Substitutions in a minibinder against an SRPBCC family protein

The target is an SRPBCC family protein from Pseudomonadota.

Target sequence: MAEVVLKRIVNVSIETAWDIWDDYGNIANFHPLLSGSHVLEESGGESTGLGCKRVCEFKDGKNYLKEEIIAYEPYQKIVINVYESTMPLKEAKAIITFNALHPYSTEVTFTMQFIPKMGLLGKMITPLMKMQFSKMLGQMMDAFADYAHGVDKKAA

Starting binder, 67 residues: LSRLRRRLRRIRRAMIAAAEDYERRRRRGDLGSPAQAEEDLEGLRAIQRLFRAVAREAGISDEELDR

The two are predicted to dock like this:
């Protein structure tokens, strides 16, 4: 299983950082490569939490991800399983963890774990997939930090 | 860059071989269920899209990969 890890320290409370990621259907509000996102299936009437499913549509008009929350620990951890994708993925998970360093300083770690499709061909392309995911996820995490700082200024 | 070009060249050859193998199995009726056949084709197409994106970003053309 291949892995890509991104960490950012953001100058907001853990509650603010958590609430941004917990707004599950609205990831396109900060994710710069998405054209849209929305909840496909609620969890017990809520638009977040264990079992909640969303779709993320990319600006290229060709790619999408459908994702389900498979572990949900408020203010600590969200694990998201990619159960349908246009990417050549046999398995893919996002693990997002939150660590309060200070009252207004939070470390957010985004870990992507994946297994490519197509056996040997997929193994050959894994280095290219890691390159592309690292770039995409780095852009997303930078945009998350900017978004978080803008949200915090509004609340102040 | 020369290591990435060499890797892309190998992957390109493997992608072509996989597509040719898929077509041979299709002609023989050896693709399993219709759902499995579609999944395999979509997997090949997804890898081709990723390959093109990486090559384009690196400025490496098909001509360079054919040398």
């Amino acid at each position: 299983m291949a892995e890509v890890v991104l960490k950012r320290i953001v100058n907001v409370s853990i509650e603010t950082a958590w609430d941004i990621w917990d707004d599950y259907g609205n990831i396109a509000n900060f994710h710069p490569l998405l054209s849209g996102s929305h909840v496909l299936e609620e969890s017990g009437g809520e638009s977040t939490g264990l079992g909640c499913k969303r779709v993320c549509e990319f600006k290229d008009g060709k790619n999408y991800l459908k994702e389900e929350i498979i572990a949900y620990e408020p203010y600590q951890k969200i694990v998201i399983n990619v159960y349908e994708s246009t990417m050549p993925l046999k398995e893919a998970k996002a693990i997002i963890t939150f660590n309060a360093l200070h009252p207004y300083s939070t470390e957010v770690t985004f870990t992507m774990q994946f297994i490519p499709k197509m056996g040997l061909l997929g193994k050959m392309i894994t280095p290219l997939m890691k390159m592309q995911f690292s770039k995409m996820l780095g852009q997303m995490m930078d945009a998350f930090a900017d978004y978080a700082h803008g949200v915090d200024k509004k609340a102040a | 860059l020369s290591r990435l070009r060499r890797r892309l060249r190998r992957i390109r050859r493997a992608m072509i071989a996989a597509a040719e193998d898929y077509e041979r199995r299709r002609r023989r009726g050896d693709l399993g269920s219709p759902a499995q056949a579609e999944e395999d084709l979509e997997g090949l197409r997804a890898i081709q899209r990723l390959f093109r994106a990486v090559a384009r970003e690196a400025g490496i053309s098909d001509e360079e990969l054919d040398r």

All structures and binding effects here are computed estimates, and none has been tested by experiment.

Q: The first mutant changes the binder's leucine 50 to glutamate. Leu50, in helix 2, rests against the target's Ile125, Met129 and Gln132. Before this goes on an order sheet, is it predicted to hurt binding?

A: Yes, predicted binding suffers badly, and no reliable complex emerges. Burying a charge among largely nonpolar side chains is probably too costly. The starting design remains the current lead.

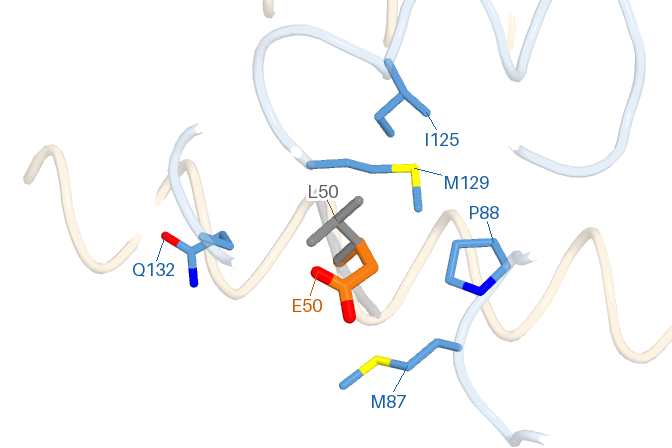
Leucine 50 to glutamate, overlaid on the earlier pose near the target's Ile125, Met129 and Gln132, with the old side chain gray, the new one orange and target residues blue. Only one of the repeated predictions is pictured each time, with dashes for its possible hydrogen bonds; some don't hold up in repeat predictions, and the text doesn't count them.

Q: Take alanine 18 to serine, leucine 44 to valine and arginine 49 to alanine. On the target, Ala18 grazes Leu121, Leu44 contacts Met118, and Arg49 hydrogen-bonds to the Thr86 backbone. Are these tolerated without loss of predicted affinity?

A: No, much of the predicted affinity is lost, and the binder finds no dependable placement. Shortening two contacting side chains may contribute, but the three effects cannot be separated.

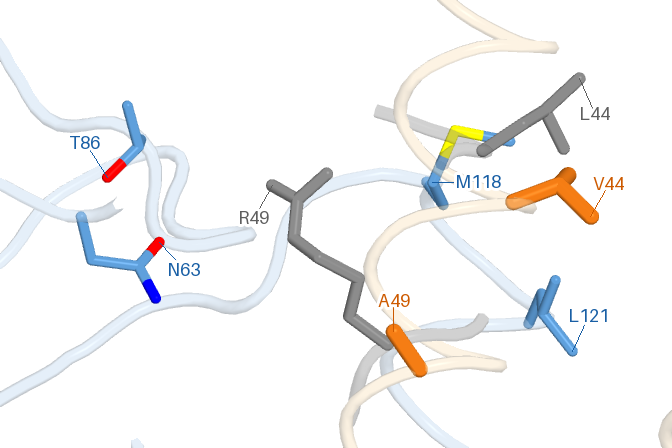
Leucine 44 to valine and arginine 49 to alanine, with the target's Thr86 and Met118.

Q: The binder's Leu50 lies against the target's Ile125, Met129 and Gln132. Is predicted binding lower or higher after changing leucine 50 to isoleucine?

A: Higher, and this mutant becomes the current lead. Ile50 keeps the target's Met129 and trades the other two for Pro88 and Leu128. It is still hydrophobic, and its branching probably fits this patch better.

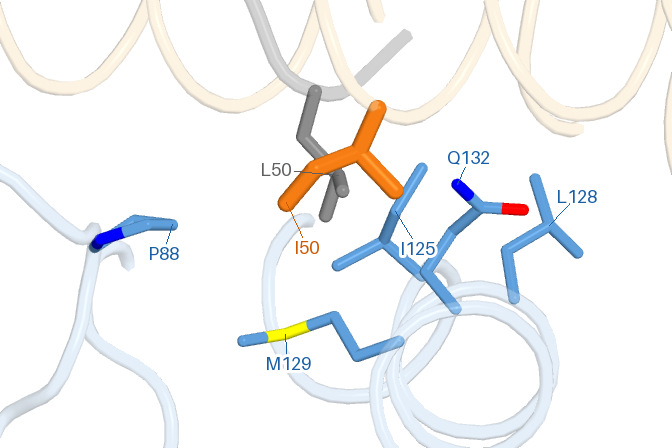
Leucine 50 to isoleucine, with the target's Pro88, Leu128 and Met129.

Q: The binder's Ile47, in helix 2, nestles among the target's Pro88, Met118, Leu121 and Ile125. Statement: isoleucine 47 to threonine would impair modelled recognition. True?

A: True, modelled recognition is severely impaired, with no convincing bound arrangement. Threonine is also branched, but its hydroxyl probably lacks a partner in this greasy pocket.

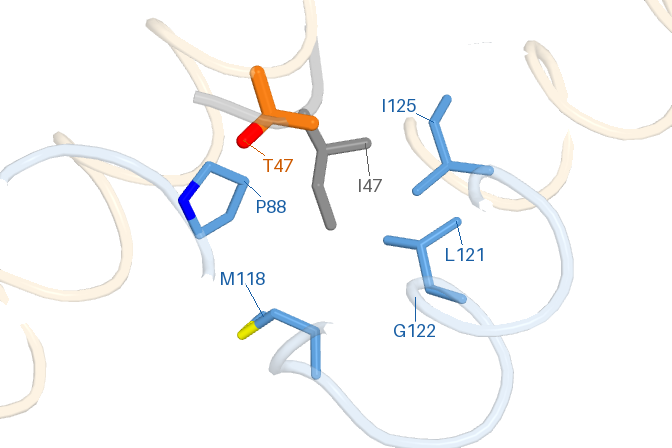
Isoleucine 47 to threonine, overlaid on the earlier pose near the target's Pro88, Met118, Leu121 and Ile125.

Q: Consider arginine 7 to valine, glutamate 39 to glutamine, aspartate 40 to tyrosine and leucine 44 to lysine. On the target, Arg7 in helix 1 contacts Pro127 and Leu128, Glu39 forms a salt bridge with Lys117, Asp40 brushes Met118, and Leu44 leans on it. Do these render the binder less effective in the prediction?

A: Yes, it is predicted to be less effective. Val7 and Gln39 hold no stable contacts and Lys44 only skims the target's Met118, although Tyr40 now settles against it. The losses plausibly outweigh that gain.

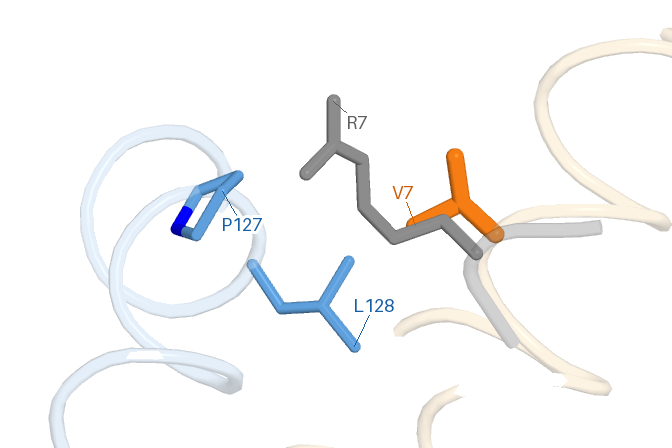
Arginine 7 to valine, with the target's Pro127 and Leu128.

Q: The binder's Asp40 and Gly43 just reach the target's Met118, while Ile47 fills its hydrophobic pocket. State how aspartate 40 to glutamate, glycine 43 to arginine and isoleucine 47 to leucine alter the computed interaction.

A: The computed interaction is diminished. Leu47 keeps the same partners, and Glu40 has no lasting contact. Arg43 lies against the target's Met118 and Lys117, bringing two positive charges together. Repulsion is a likely contributor, though it is not tested alone.

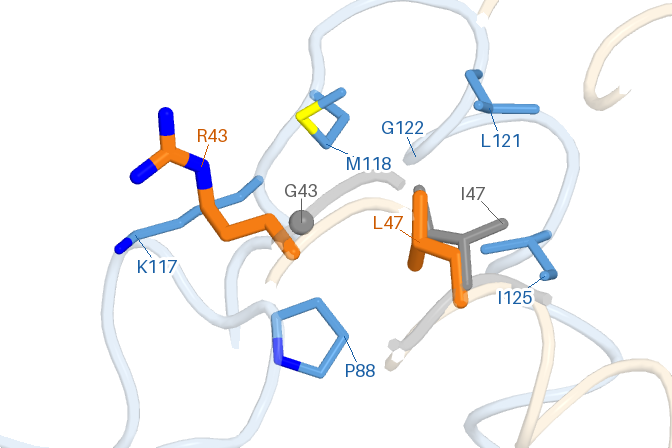
Isoleucine 47 to leucine and glycine 43 to arginine, with the target's Lys117, Met118 and Ile125.

Q: Next come arginine 7 to leucine, leucine 31 to phenylalanine, glycine 43 to aspartate and arginine 56 to aspartate. Arg7 contacts the target's Pro127 and Leu128, and Gly43 grazes its Met118. Leu31, in a loop, and Arg56, in helix 2, have no regular target partners. Before ordering, should we expect these to hurt binding?

A: No, they are predicted to help, and all four enter the current lead. Leu7 covers the same two nonpolar residues without a charge. Asp43 contacts the target's Met118 and forms a salt bridge with Lys117, while Phe31 and Asp56 stay out of steady contact. Leu7 and Asp43 are plausible contributors, but neither is isolated.

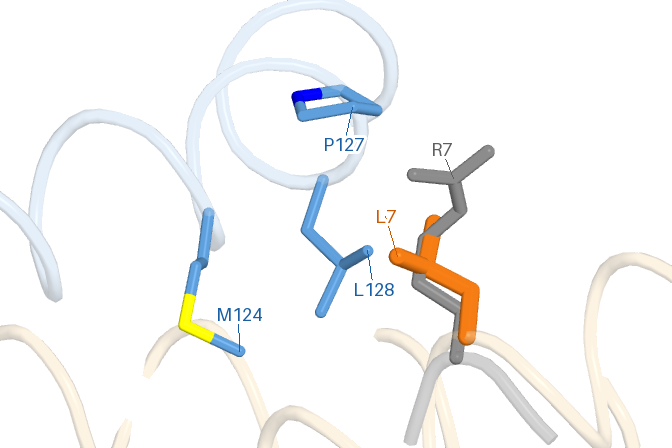
Arginine 7 to leucine, with the target's Pro127 and Leu128.

Q: The binder's Val54, in helix 2, meets the target's Leu128, Met131 and Gln132. Is valine 54 to asparagine tolerated without loss of predicted affinity?

A: No, predicted affinity drops. Asn54 retains only the target's Leu128, although the binder's Ile50 picks up Gln132. A polar amide probably covers this mostly hydrophobic surface poorly.

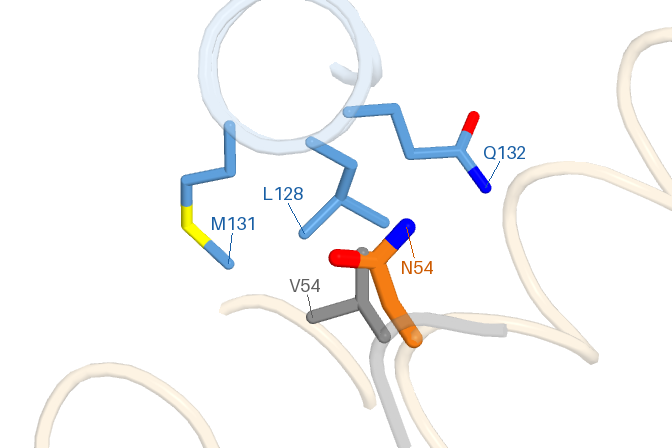
Valine 54 to asparagine, with the target's Leu128, Met131 and Gln132.

Q: The binder's Ala46, in helix 2, sits against Pro88 in a target loop. Is computed binding lower or higher after changing alanine 46 to leucine?

A: Computed binding is much lower. Leu46 still touches the target's Pro88, but the binder's Ile47 loses it, and its Leu4 gains the target's Met131. The added bulk may shift the binder out of its close fit.

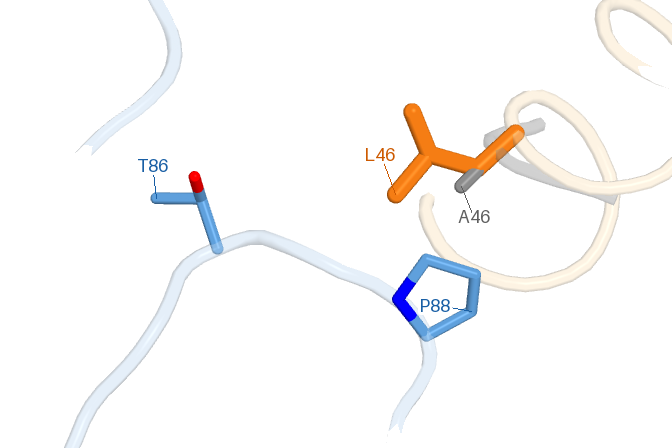
Alanine 46 to leucine, with the target's Thr86 and Pro88.

Q: On the target, the binder's Ile11 contacts Met124, Ile125 and Leu128, Leu44 contacts Met118, and Ile47 occupies the pocket beside Pro88. Statement: isoleucine 11 to methionine, leucine 44 to isoleucine and isoleucine 47 to tryptophan would impair predicted recognition. True?

A: True, predicted recognition is greatly impaired, and no trustworthy complex forms. All three remain hydrophobic, so shape is the likely issue. Tryptophan may overfill the pocket, but the other substitutions could also matter.

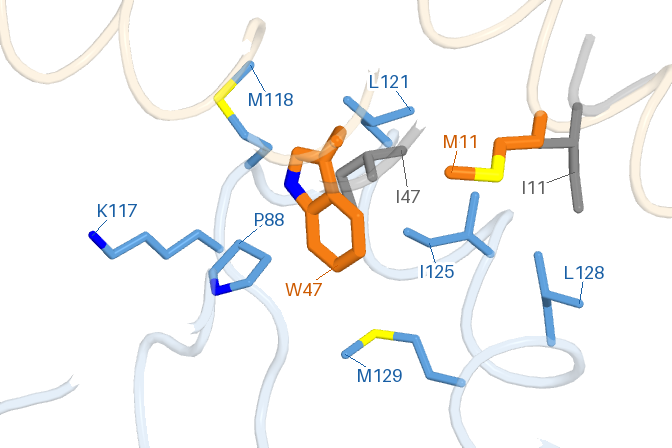
Isoleucine 47 to tryptophan and isoleucine 11 to methionine, with the target's Pro88, Met118, Ile125 and Leu128.

Q: Take isoleucine 11 to methionine, alanine 18 to isoleucine, aspartate 43 to tyrosine and valine 54 to lysine. Ile11 and Val54 flank the target's Leu128, Ala18 grazes its Leu121, and Asp43 pairs with its Lys117. Do these render the modelled binder less effective?

A: Yes, it is modelled as far less effective, with no settled placement. Removing the acid and putting a charge beside the target's Leu128 could both be costly, but no single cause is established.

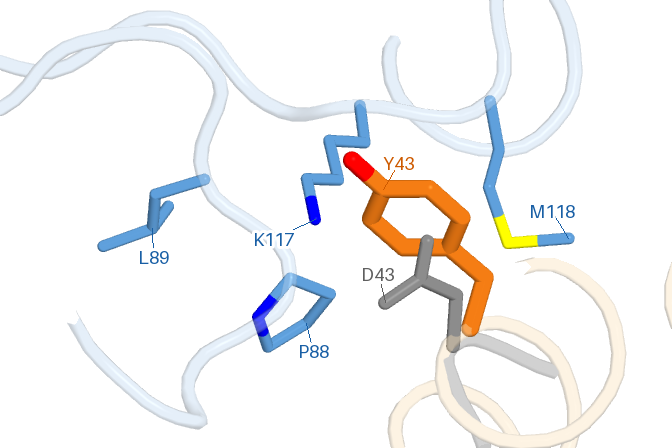
Aspartate 43 to tyrosine, overlaid on the earlier pose near the target's Lys117 and Met118.

Q: On the target, the binder's Leu8 touches Leu128, Ala46 touches Pro88, and Ile50 touches Ile125, Leu128 and Met129. State how leucine 8 to tyrosine, alanine 46 to phenylalanine and isoleucine 50 to arginine alter the predicted interaction.

A: The predicted interaction is sharply diminished, leaving no credible bound structure. This agrees with the earlier costs of bulk at 46 and charge at 50, while the effect of Tyr8 is unknown.

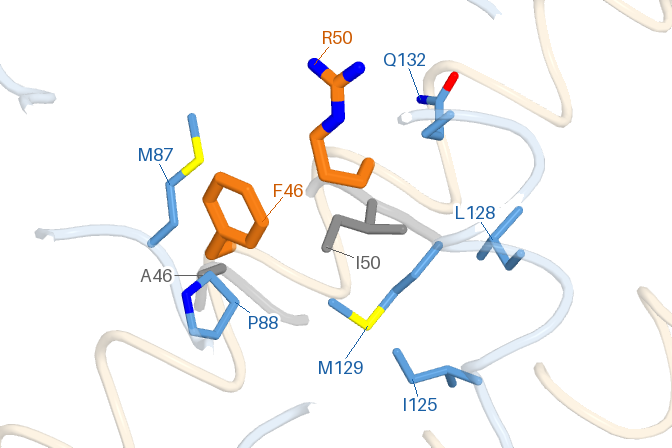
Isoleucine 50 to arginine and alanine 46 to phenylalanine, with the target's Pro88, Ile125 and Met129.

Q: Consider alanine 18 to leucine, glutamate 39 to tyrosine, aspartate 43 to tyrosine and valine 54 to serine. On the target, Ala18 skims Leu121, both acids pair with Lys117, and Val54 meets Leu128, Met131 and Gln132. Before an order goes out, are these expected to hurt binding?

A: Yes, expected binding suffers heavily. Leu18 reaches the target's Leu120 and Leu121, and Ser54 and the binder's Glu57 hydrogen-bond to its Gln132. However, the tyrosines replace both salt bridges to Lys117 with simple contact. The binder's Ala14 also loses the target's Met124, and its Leu44 and Ile47 lose Met118. The new contacts apparently cannot compensate.

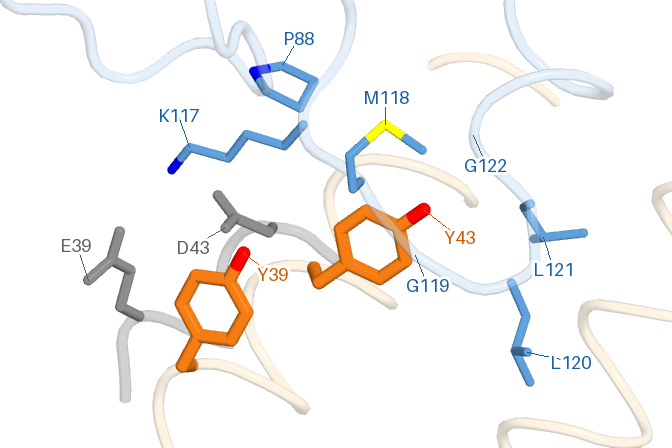
Aspartate 43 to tyrosine and glutamate 39 to tyrosine, with the target's Lys117 and Met118.

Q: On the target, the binder's Met15 brushes Leu121, Ala53 brushes Gln132, and Glu39 and Glu57 form salt bridges with Lys117 and Lys135, respectively. Are methionine 15 to leucine, glutamate 39 to leucine, alanine 53 to methionine and glutamate 57 to glycine tolerated without loss of computed affinity?

A: No, computed affinity falls. Leu15 and Met53 make fuller contact with their partners, and the binder's Leu4 gains the target's Met131, but both glutamate salt bridges disappear. That loss may contribute, as may glycine's tendency to loosen a helix.

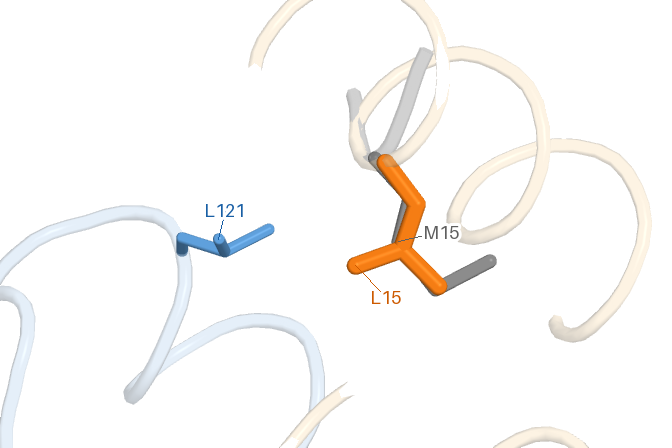
Methionine 15 to leucine, with the target's Leu121.

Q: The binder's Ile47 contacts the target's Pro88, Met118, Leu121 and Ile125. Is predicted binding lower or higher after changing isoleucine 47 to valine?

A: Neither; the prediction is essentially the same, and the current lead keeps isoleucine. Val47 holds all four partners. Since the similarly sized threonine fares so poorly, nonpolar character seems to matter more than one extra carbon.

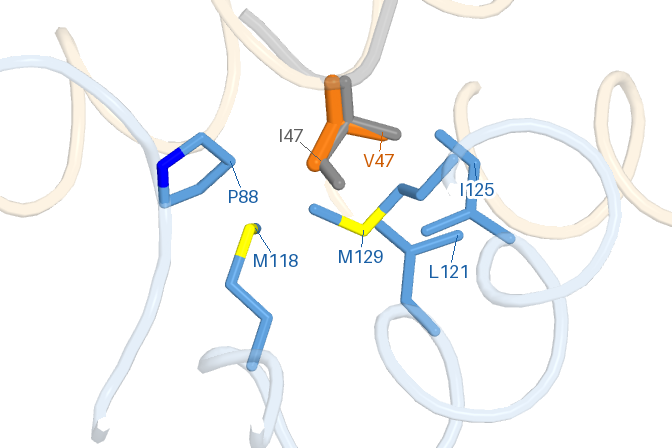
Isoleucine 47 to valine, with the target's Pro88, Met118, Leu121 and Ile125.

Q: The binder's Ala18, in helix 1, grazes the target's Leu121, Glu39 pairs with its Lys117, and Asp40 has no consistent partner. Statement: alanine 18 to valine, glutamate 39 to glutamine and aspartate 40 to threonine would impair modelled recognition. True?

A: Not true; modelled recognition improves, and all three are kept. Val18 and the binder's Met15 now both press on the target's Leu121, while Gln39 lightly touches Lys117 and Thr40 lightly touches Met118. Better hydrophobic coverage may explain the gain, though no substitution is isolated. The salt bridge from position 39 appears dispensable here, with Asp43 still paired.

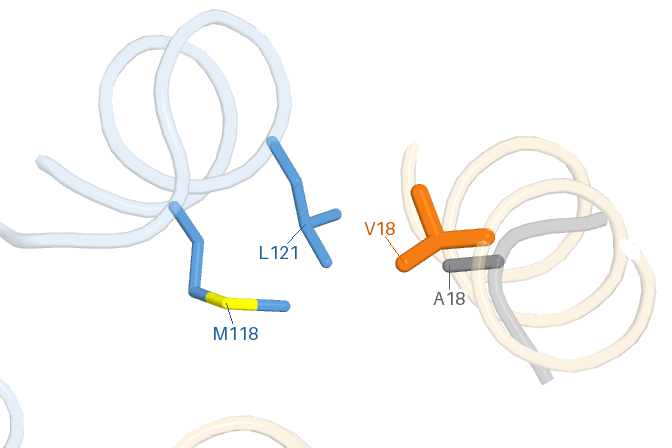
Alanine 18 to valine, with the target's Met118 and Leu121.

This last mutant is the best overall, with predicted binding far better than the starting design's and a confidently modelled interface. It carries Leu7, Val18, Phe31, Gln39, Thr40, Asp43, Ile50 and Asp56.

Final binder: LSRLRRLLRRIRRAMIAVAEDYERRRRRGDFGSPAQAEQTLEDLRAIQRIFRAVADEAGISDEELDR

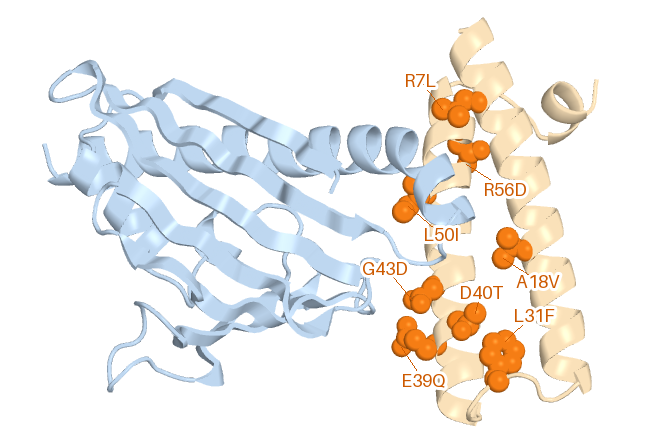
The final complex, with the target pale blue, the binder pale orange and side chains that differ from the start as orange spheres.

The predictions favor a close hydrophobic fit over the target's Pro88, Met118, Leu121, Met124, Ile125, Leu128 and Met129. In the binder's helix 2, single substitutions support isoleucine or valine at 47, isoleucine at 50, valine at 54 and a small residue at 46, with Leu44 covering the target's Met118. Helix 1 contributes Leu7, Leu8, Ile11, Ala14, Met15 and Val18, though their individual roles are less certain. At the edges, the favored design pairs the binder's Asp43 and Glu57 with the target's Lys117 and Lys135. The predictions argue against polar or charged side chains at 47, 50 and 54 and against bulk at 46. More tentatively, they disfavor tryptophan at 47 and arginine or tyrosine at 43.